Engineer: A lysine in a surface loop, with a patch of aromatic residues nearby, marks this site on a bacterial cytoplasmic protein. The binder is an antibody Fv.

The target sequence is: MFDKRDLVRLANMKMPFGKYSGRVLIDLPEPYLLWFAKQGFPDGELGRLLALTLEMKIEGLEEVIRPLKGFSLDAQA

The starting design is: VH: QVQLVQSGAEVKKPGASVKVSCKAFGYTFTDYVIHWVRQAPGQGLEWVGWINPEFDDTNYAQKFQGRVTMTRDTSISTAYMELSRLRSDDTAVYYCARGTPYFGGLDIWGQGTMVTVSS VL: DIQMTQSPSSVSASVGDRVTIACRASESIGKFLNWYQQRPGKAPQLLIYAASNLQSGVPSRFSGSGSGTDFTLTINSLQPEDFATYYCQQFGSLPWTFGGGTKLEIK

In silico complex, binder last:
């Protein structure tokens, strides 16, 4: 089950390192995410969200996420 | 061989601007993010920001927002950092460094460029 | 911003000693931590990435450990070339931040 707050994070959180630094997570290329899946996702929230990002791409659900670009969790609680 | 070669030392007055270059050799320039890190004399390391040369995307530490501009010229594999409205506490060695594709490591560093701001 | 606190700020040791340097993050960064070595007058060099992985070309006497907020760099059997300043750096959140450094001096 997907937490809707996580879906907002996928659309707005920026990759903090690597080749795609500064890209929102949902815009990371699937092959890049598959590399992490093979090597093991990092521990913590970023790793969890990278795994969720890959899952959304595999399930064909990116179009659910893209409209959430620009939403803020901090302003809305 | 993989290396980053920076432009030479600069002496500037307060209020001026400085532009430092960082030329990449021995690897595909657009495959790696270029970071800028500075070090004031006798002090630690401070992250200034990055540029992704493939997409011309940048991210700056808040402290430098509005004063720093990072650019690149992919035809000559060169990144640039320009810092404006210089003040004496901008005196530092400015490094460029290459970020690895999958981890946040800075695996190749330029030799550093000393920027001195004095009246 | 995530603050990175290194301790000690300096340490004196002899060749052959085992040295441990600590780094603490103000909030959890998972394993998103790197260690750098900076010899006097030189650029930093990547030593350990993602908390525990040895960068290519780094001697096996260096090791890193930790996760979350507490991390250590260990040097087993200190060599003369290891007298330098060591920095930790987090990459789990923007902006990237460095620890204040630990200067390793010969006793």
């Amino acid at each position: 089950m997907f937490d809707k707050r996580d879906l907002v994070r996928l659309a707005n959180m920026k990759m903090p390192f690597g080749k795609y630094s500064g890209r929102v997570l949902i815009d990371l290329p699937e092959p890049y995410l598959l590399w992490f899946a093979k090597q093991g996702f990092p521990d913590g929230e970023l790793g969890r969200l990278l795994a969720l990002t890959l899952e959304m791409k595999i399930e064909g659900l990116e179009e659910v996420i893209r409209p959430l670009k620009g939403f803020s969790l901090d302003a809305q609680a | 061989q993989v290396q980053l070669v920076q432009s030479g030392a600069e002496v500037k007055k307060p209020g001026a601007s400085v532009k430092v270059s960082c030329k990449a050799f021995g690897y595909t320039f657009t495959d790696y993010v270029i970071h800028w890190v500075r070090q004031a004399p006798g002090q630690g390391l401070e992250w200034v920001g990055w540029i992704n040369p493939e997409f011309d995307d940048t991210n700056y530490a808040q402290k430098f927002q509005g004063r720093v501009t990072m650019t690149r010229d992919t035809s000559i594999s060169t990144a640039y950092m320009e810092l404006s409205r210089l003040r004496s506490d901008d005196t530092a060695v400015y490094y460029c460094a290459r970020g690895t594709p999958y981890f946040g490591g800075l695996d190749i560093w330029g030799q550093g460029t000393m920027v001195t701001v004095s009246s | 911003d995530i603050q990175m606190t290194q301790s000690p700020s300096s340490v004196s040791a002899s060749v052959g000693d085992r040295v441990t340097i600590a780094c603490r993050a103000s909030e959890s960064i998972g394993k998103f931590l790197n260690w750098y070595q900076q010899r006097p007058g030189k650029a930093p060099q990547l030593l350990i990435y993602a908390a525990s992985n040895l960068q290519s070309g780094v001697p096996s006497r260096f090791s890193g450990s930790g996760s979350g907020t507490d991390f250590t760099l260990t040097i087993n059997s200190l060599q003369p070339e290891d007298f330098a300043t060591y920095y930790c750096q987090q990459f789990g959140s923007l902006p990237w931040t460095f620890g204040g450094g630990t200067k390793l001096e010969i006793k």

Analyst: Every structure and every change in binding here is a computed prediction, with no measurement behind it. H: and L: mark the antibody's heavy and light chains, target residues have no prefix, and numbering runs sequentially along each chain.

That lysine is Lys19. At the start it forms a salt bridge with H:Asp31, while its backbone hydrogen-bonds to H:Asn52 and H:Pro101. CDR-H3 rests against the helical residues Tyr32 and Trp35, and the light chain gathers around Pro16 and Phe17. This design is our template until a better one replaces it.

Engineer: What does H:Thr100 to Leu do in CDR-H3?

Analyst: It is predicted to be harmless but no help, so the template stays. Threonine only grazes Gly18 and Lys19, and leucine does the same, apparently finding nothing to bury its extra hydrophobic surface against.

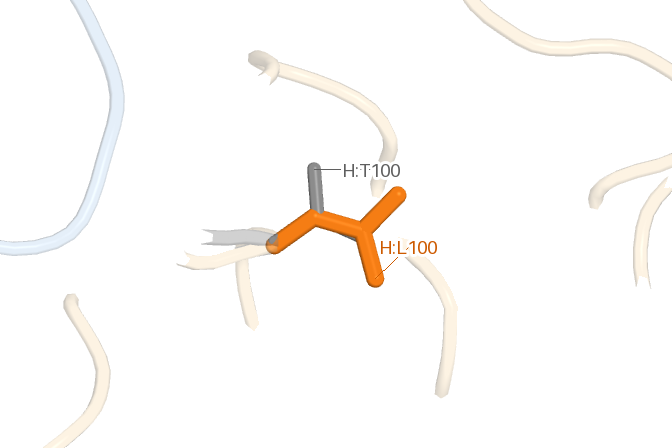
H:Thr100 to Leu is shown with the old side chain gray and the new one orange; target residues, blue in close-ups, are too distant to appear here. Only one of the repeated predictions is pictured each time, with dashes for its possible hydrogen bonds; the text counts only contacts that most of the models share.

Engineer: How about H:Asn52 to Ala in CDR-H2, with H:Thr100 to Pro and H:Pro101 to Asp?

Analyst: That design is a poorer predicted binder and is set aside. In the template, H:Asn52 bonds to the backbone of Lys19, and the backbone of H:Pro101 bonds to Lys19 and Tyr32. The mutant cannot be placed reliably on the target. Alanine lacks the bonding amide, and moving the proline may reshape the loop, but the effects cannot be separated.

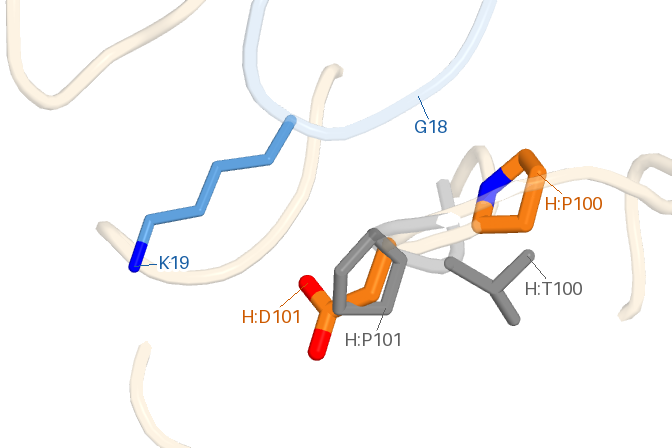
H:Pro101 to Asp and H:Thr100 to Pro appear beside the target's Gly18 and Lys19.

Engineer: And H:Thr100 to Pro with H:Tyr102 to Val and, in CDR-L3, L:Phe91 to Trp?

Analyst: The combination is predicted to be harmful, and it is dropped. Beforehand, H:Tyr102 lies against Tyr32 and Trp35, and L:Phe91 against Phe17; afterwards, the arrangement is uncertain. Valine's shorter reach, tryptophan's bulk or proline's rigidity could each contribute.

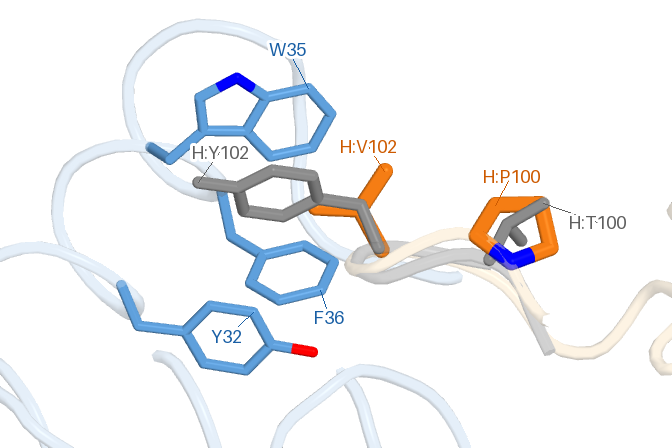
H:Tyr102 to Val and H:Thr100 to Pro are drawn with the target's Tyr32, Trp35 and Phe36.

Engineer: What happens with H:Tyr102 to Asn alone?

Analyst: It makes a poorer predicted binder, so tyrosine stays. Asparagine still meets Trp35 but loses Tyr32. A small polar amide probably cannot cover this aromatic surface as a broad ring does.

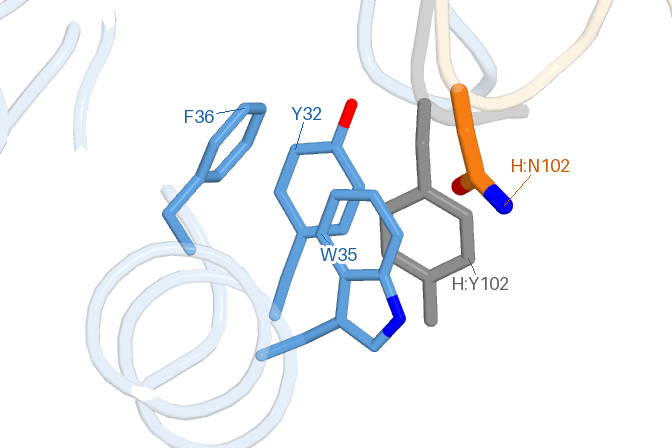
H:Tyr102 to Asn is shown near the target's Tyr32, Trp35 and Phe36.

Engineer: What about L:Phe91 to Tyr?

Analyst: This mutation is predicted to be helpful, and it enters the template. Both rings sit against Phe17, so the contacts do not explain the gain. Tyrosine preserves the aromatic packing and adds a hydroxyl, which may suit a partly exposed position.

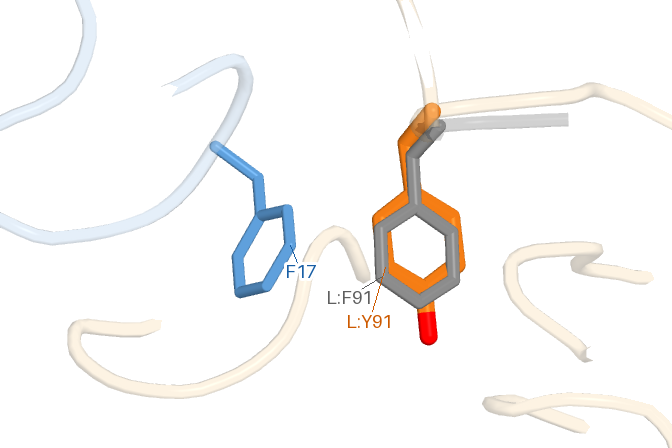
L:Phe91 to Tyr appears next to the target's Phe17.

Engineer: How does H:Gly104 to Tyr fare in CDR-H3?

Analyst: It is predicted to be very harmful, and glycine is retained. Glycine just brushes Phe17, while the tyrosine design has no dependable bound structure. There may be no room for a ring, or the loop may need a backbone shape that glycine adopts easily.

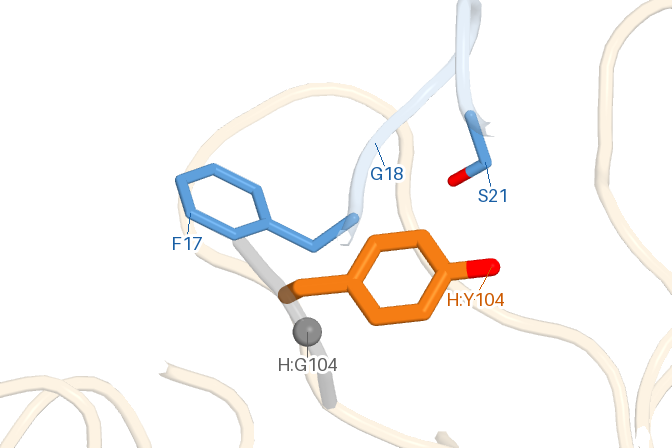
H:Gly104 to Tyr is drawn with the target's Phe17, Gly18 and Ser21.

Engineer: Suppose H:Thr30 to Phe in CDR-H1 comes with H:Asn52 to Thr and H:Tyr102 to Asn?

Analyst: The result is a far poorer predicted binder, leaving the template unchanged. There, the H:Thr30 backbone and H:Asn52 hydrogen-bond to Lys19, and H:Tyr102 now reaches Phe36 as well as Tyr32 and Trp35. The mutant's contacts are too uncertain to read. H:Tyr102 to Asn is unfavorable alone and plausibly explains part of the loss, but the shares of the others are unknown.

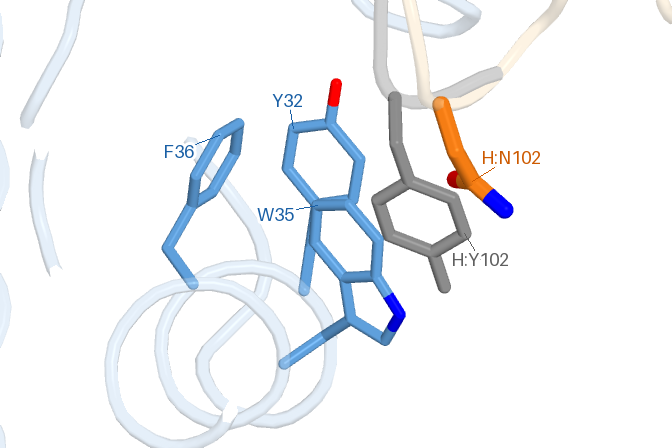
H:Tyr102 to Asn is seen alongside the target's Tyr32, Trp35 and Phe36.

Engineer: And H:Tyr102 to Gly?

Analyst: That is predicted to be harmful and is not kept. The ring's packing on Tyr32, Trp35 and Phe36 gives way to faint contact with Phe17, Gly18 and Trp35, and H:Val33 loses its contact with Lys19. Neighboring H:Phe103 picks up Phe36, which seems too little to replace the missing ring.

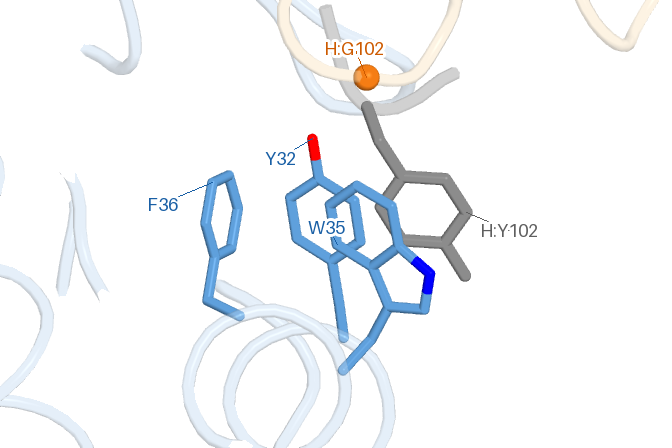
H:Tyr102 to Gly is shown with the target's Tyr32, Trp35 and Phe36.

Engineer: What does H:Tyr102 to Pro give?

Analyst: A much poorer predicted binder, so the template holds. No trustworthy placement emerges to compare with tyrosine's packing. Like asparagine and glycine, proline removes the aromatic face, and its constrained backbone may also distort CDR-H3, which could explain the larger loss.

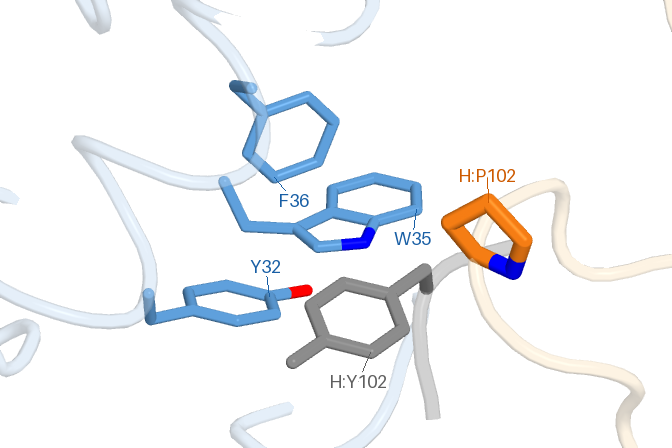
H:Tyr102 to Pro appears by the target's Tyr32, Trp35 and Phe36.

Engineer: In CDR-H2, what comes of H:Asp57 to Glu?

Analyst: The design is a better predicted binder and becomes the template, with L:Tyr91 carried along. Aspartate has no consistent partner on the target, whereas glutamate forms a salt bridge with Arg23. The charge is the same, so the extra methylene probably supplies the reach. H:Asn52 also gains a hydrogen bond to Lys19.

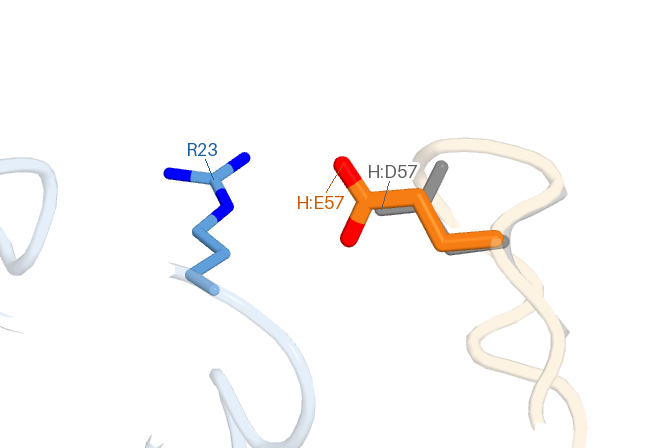
H:Asp57 to Glu is drawn beside the target's Arg23.

Engineer: How about H:Pro101 to Tyr and H:Phe103 to Tyr, plus L:Asn53 to Thr in CDR-L2?

Analyst: Together they are predicted to be harmless, without a gain, and are not adopted. H:Tyr101 keeps proline's backbone bonds and adds packing on Lys19 and Tyr32. Either ring at H:103 meets Trp35, and neither residue at L:53 engages the target.

Elsewhere, the salt bridge from H:Asp31 to Lys19, absent in the current template, returns. H:Asn52 bonds to the Ser21 backbone, and H:Glu57 meets Gly22. Losses may offset this: H:Val33 leaves Lys19, H:Asn52 gives up its added Lys19 bond, and H:Tyr102 leaves Phe36.

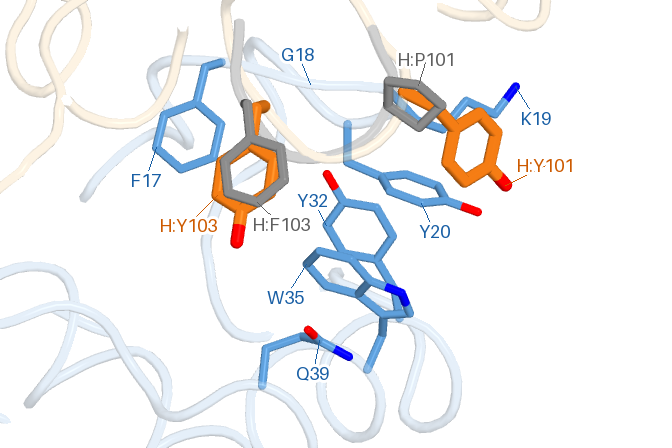
H:Pro101 to Tyr and H:Phe103 to Tyr are shown among target residues including Phe17, Lys19, Tyr32 and Trp35.

Engineer: And H:Phe103 to Tyr by itself?

Analyst: Predicted binding is about the same, so phenylalanine remains. The tyrosine comes away from Trp35 and only skims Phe17 and Gly18. That suggests this position's contact with Trp35 matters less than the packing of H:Tyr102.

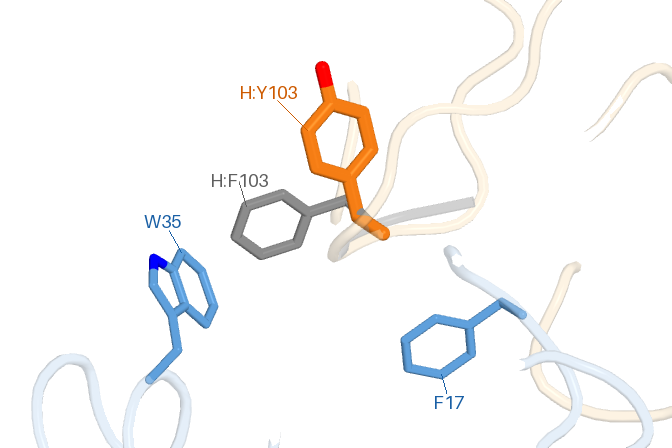
H:Phe103 to Tyr appears with the target's Phe17 and Trp35.

Engineer: What if H:Pro101 to Tyr and H:Phe103 to Tyr come with L:Trp96 to Arg in CDR-L3?

Analyst: This set is predicted to be neither helpful nor harmful, and the template stands. H:Tyr101 again adds packing on Lys19 and Tyr32, and H:Tyr103 meets Trp35. L:Trp96 bonds to the Pro16 backbone and lies against Phe17, but arginine hardly reaches either. The H:Asp31 salt bridge returns, H:Asn52 trades its added Lys19 bond for the Ser21 backbone, and H:Val33 leaves Lys19. Gains and losses may roughly cancel.

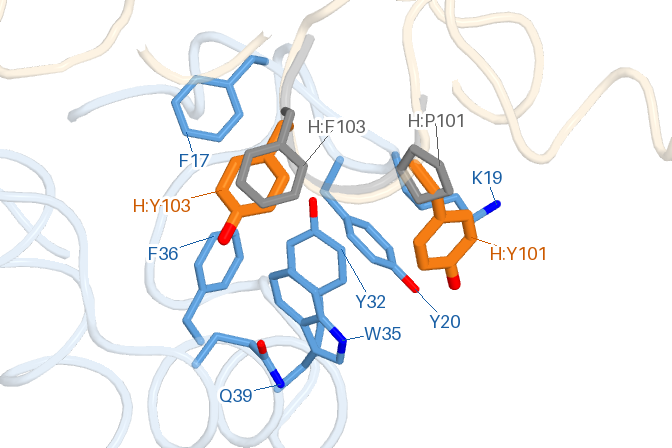
H:Pro101 to Tyr and H:Phe103 to Tyr are drawn with target residues including Lys19, Tyr32, Trp35 and Phe36.

Engineer: What about H:Glu57 to Asp, L:Phe32 to Ala in CDR-L1, and L:Asn53 to Thr?

Analyst: They yield a poorer predicted binder and are discarded. Aspartate loses the Arg23 salt bridge, and H:Asn52 loses its added Lys19 bond. Alanine gives up the hydrophobic packing of L:Phe32 on Phe17, Pro42 and Leu46, while L:53 stays out of contact. Undoing the favorable glutamate probably costs something, so the lost ring cannot take all the blame.

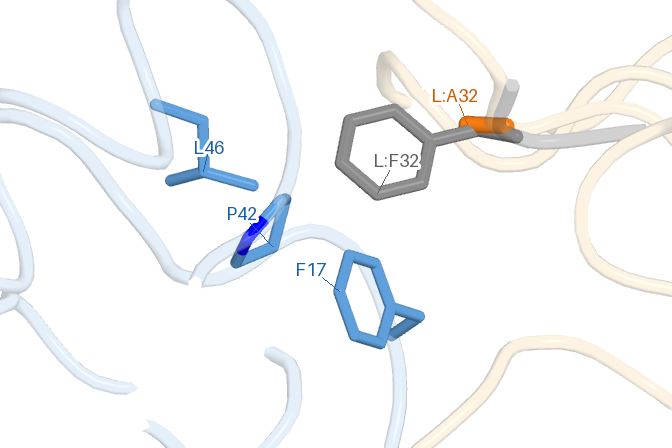
L:Phe32 to Ala is shown near the target's Phe17, Pro42 and Leu46.

Engineer: And H:Pro101 to Tyr with L:Leu94 to Ser and L:Trp96 to Arg?

Analyst: That combination is predicted to be helpful, and all three join the template. H:Tyr101 retains the backbone bonds and lays its ring against Lys19 and Tyr32. Again H:Asp31 regains its salt bridge, H:Asn52 swaps its added Lys19 bond for Ser21, and H:Val33 loses contact. In CDR-L3, serine gives up leucine's packing on Pro16, and arginine loses the Pro16 bond and only grazes Phe17.

The earlier design with H:Tyr101 and L:Arg96 shows no gain, and this one differs from it only in having L:Ser94 and keeping H:Phe103. The contacts do not explain why that matters, and no single mutation earns the credit.

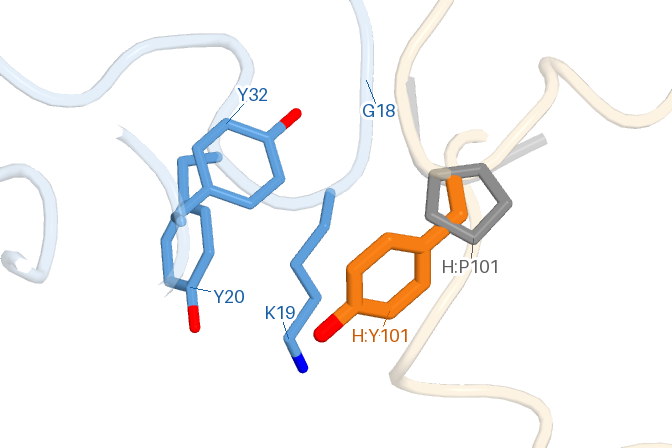
H:Pro101 to Tyr appears with the target's Gly18, Lys19, Tyr20 and Tyr32.

Engineer: Which design comes out best overall?

Analyst: That one, carrying H:Glu57, H:Tyr101, L:Tyr91, L:Ser94 and L:Arg96. It is a far better predicted binder than the start, with moderate confidence in the modelled interface.

Its sequence is: VH: QVQLVQSGAEVKKPGASVKVSCKAFGYTFTDYVIHWVRQAPGQGLEWVGWINPEFDETNYAQKFQGRVTMTRDTSISTAYMELSRLRSDDTAVYYCARGTYYFGGLDIWGQGTMVTVSS VL: DIQMTQSPSSVSASVGDRVTIACRASESIGKFLNWYQQRPGKAPQLLIYAASNLQSGVPSRFSGSGSGTDFTLTINSLQPEDFATYYCQQYGSSPRTFGGGTKLEIK

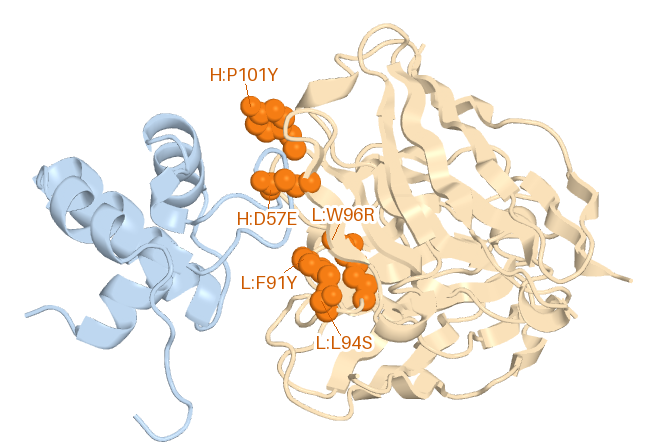
The whole final complex shows the target in pale blue and the binder in pale orange, with side chains that differ from the start as orange spheres.

Engineer: So what does this target want from a binder?

Analyst: The predictions favor surrounding Lys19 with acidic side chains at H:31 and H:54, and with hydrogen bonds from H:Asn52 and the backbones of H:30 and H:101. For Arg23, they prefer glutamate's reach at H:57, while the rings of H:Trp50 and H:Phe55 cover the loop from Tyr20 to Arg23.

They also favor rings against the aromatic patch: tyrosine at H:102 for Tyr32, Trp35 and Phe36, tyrosine at L:91 for Phe17, and probably phenylalanine at L:32. Either phenylalanine or tyrosine serves at H:103, while H:Tyr101, L:Ser94 and L:Arg96 are favored only as a set. They argue against shortening H:Glu57 or removing the ring at H:102, and most strongly against proline there or a bulky tyrosine in place of H:Gly104.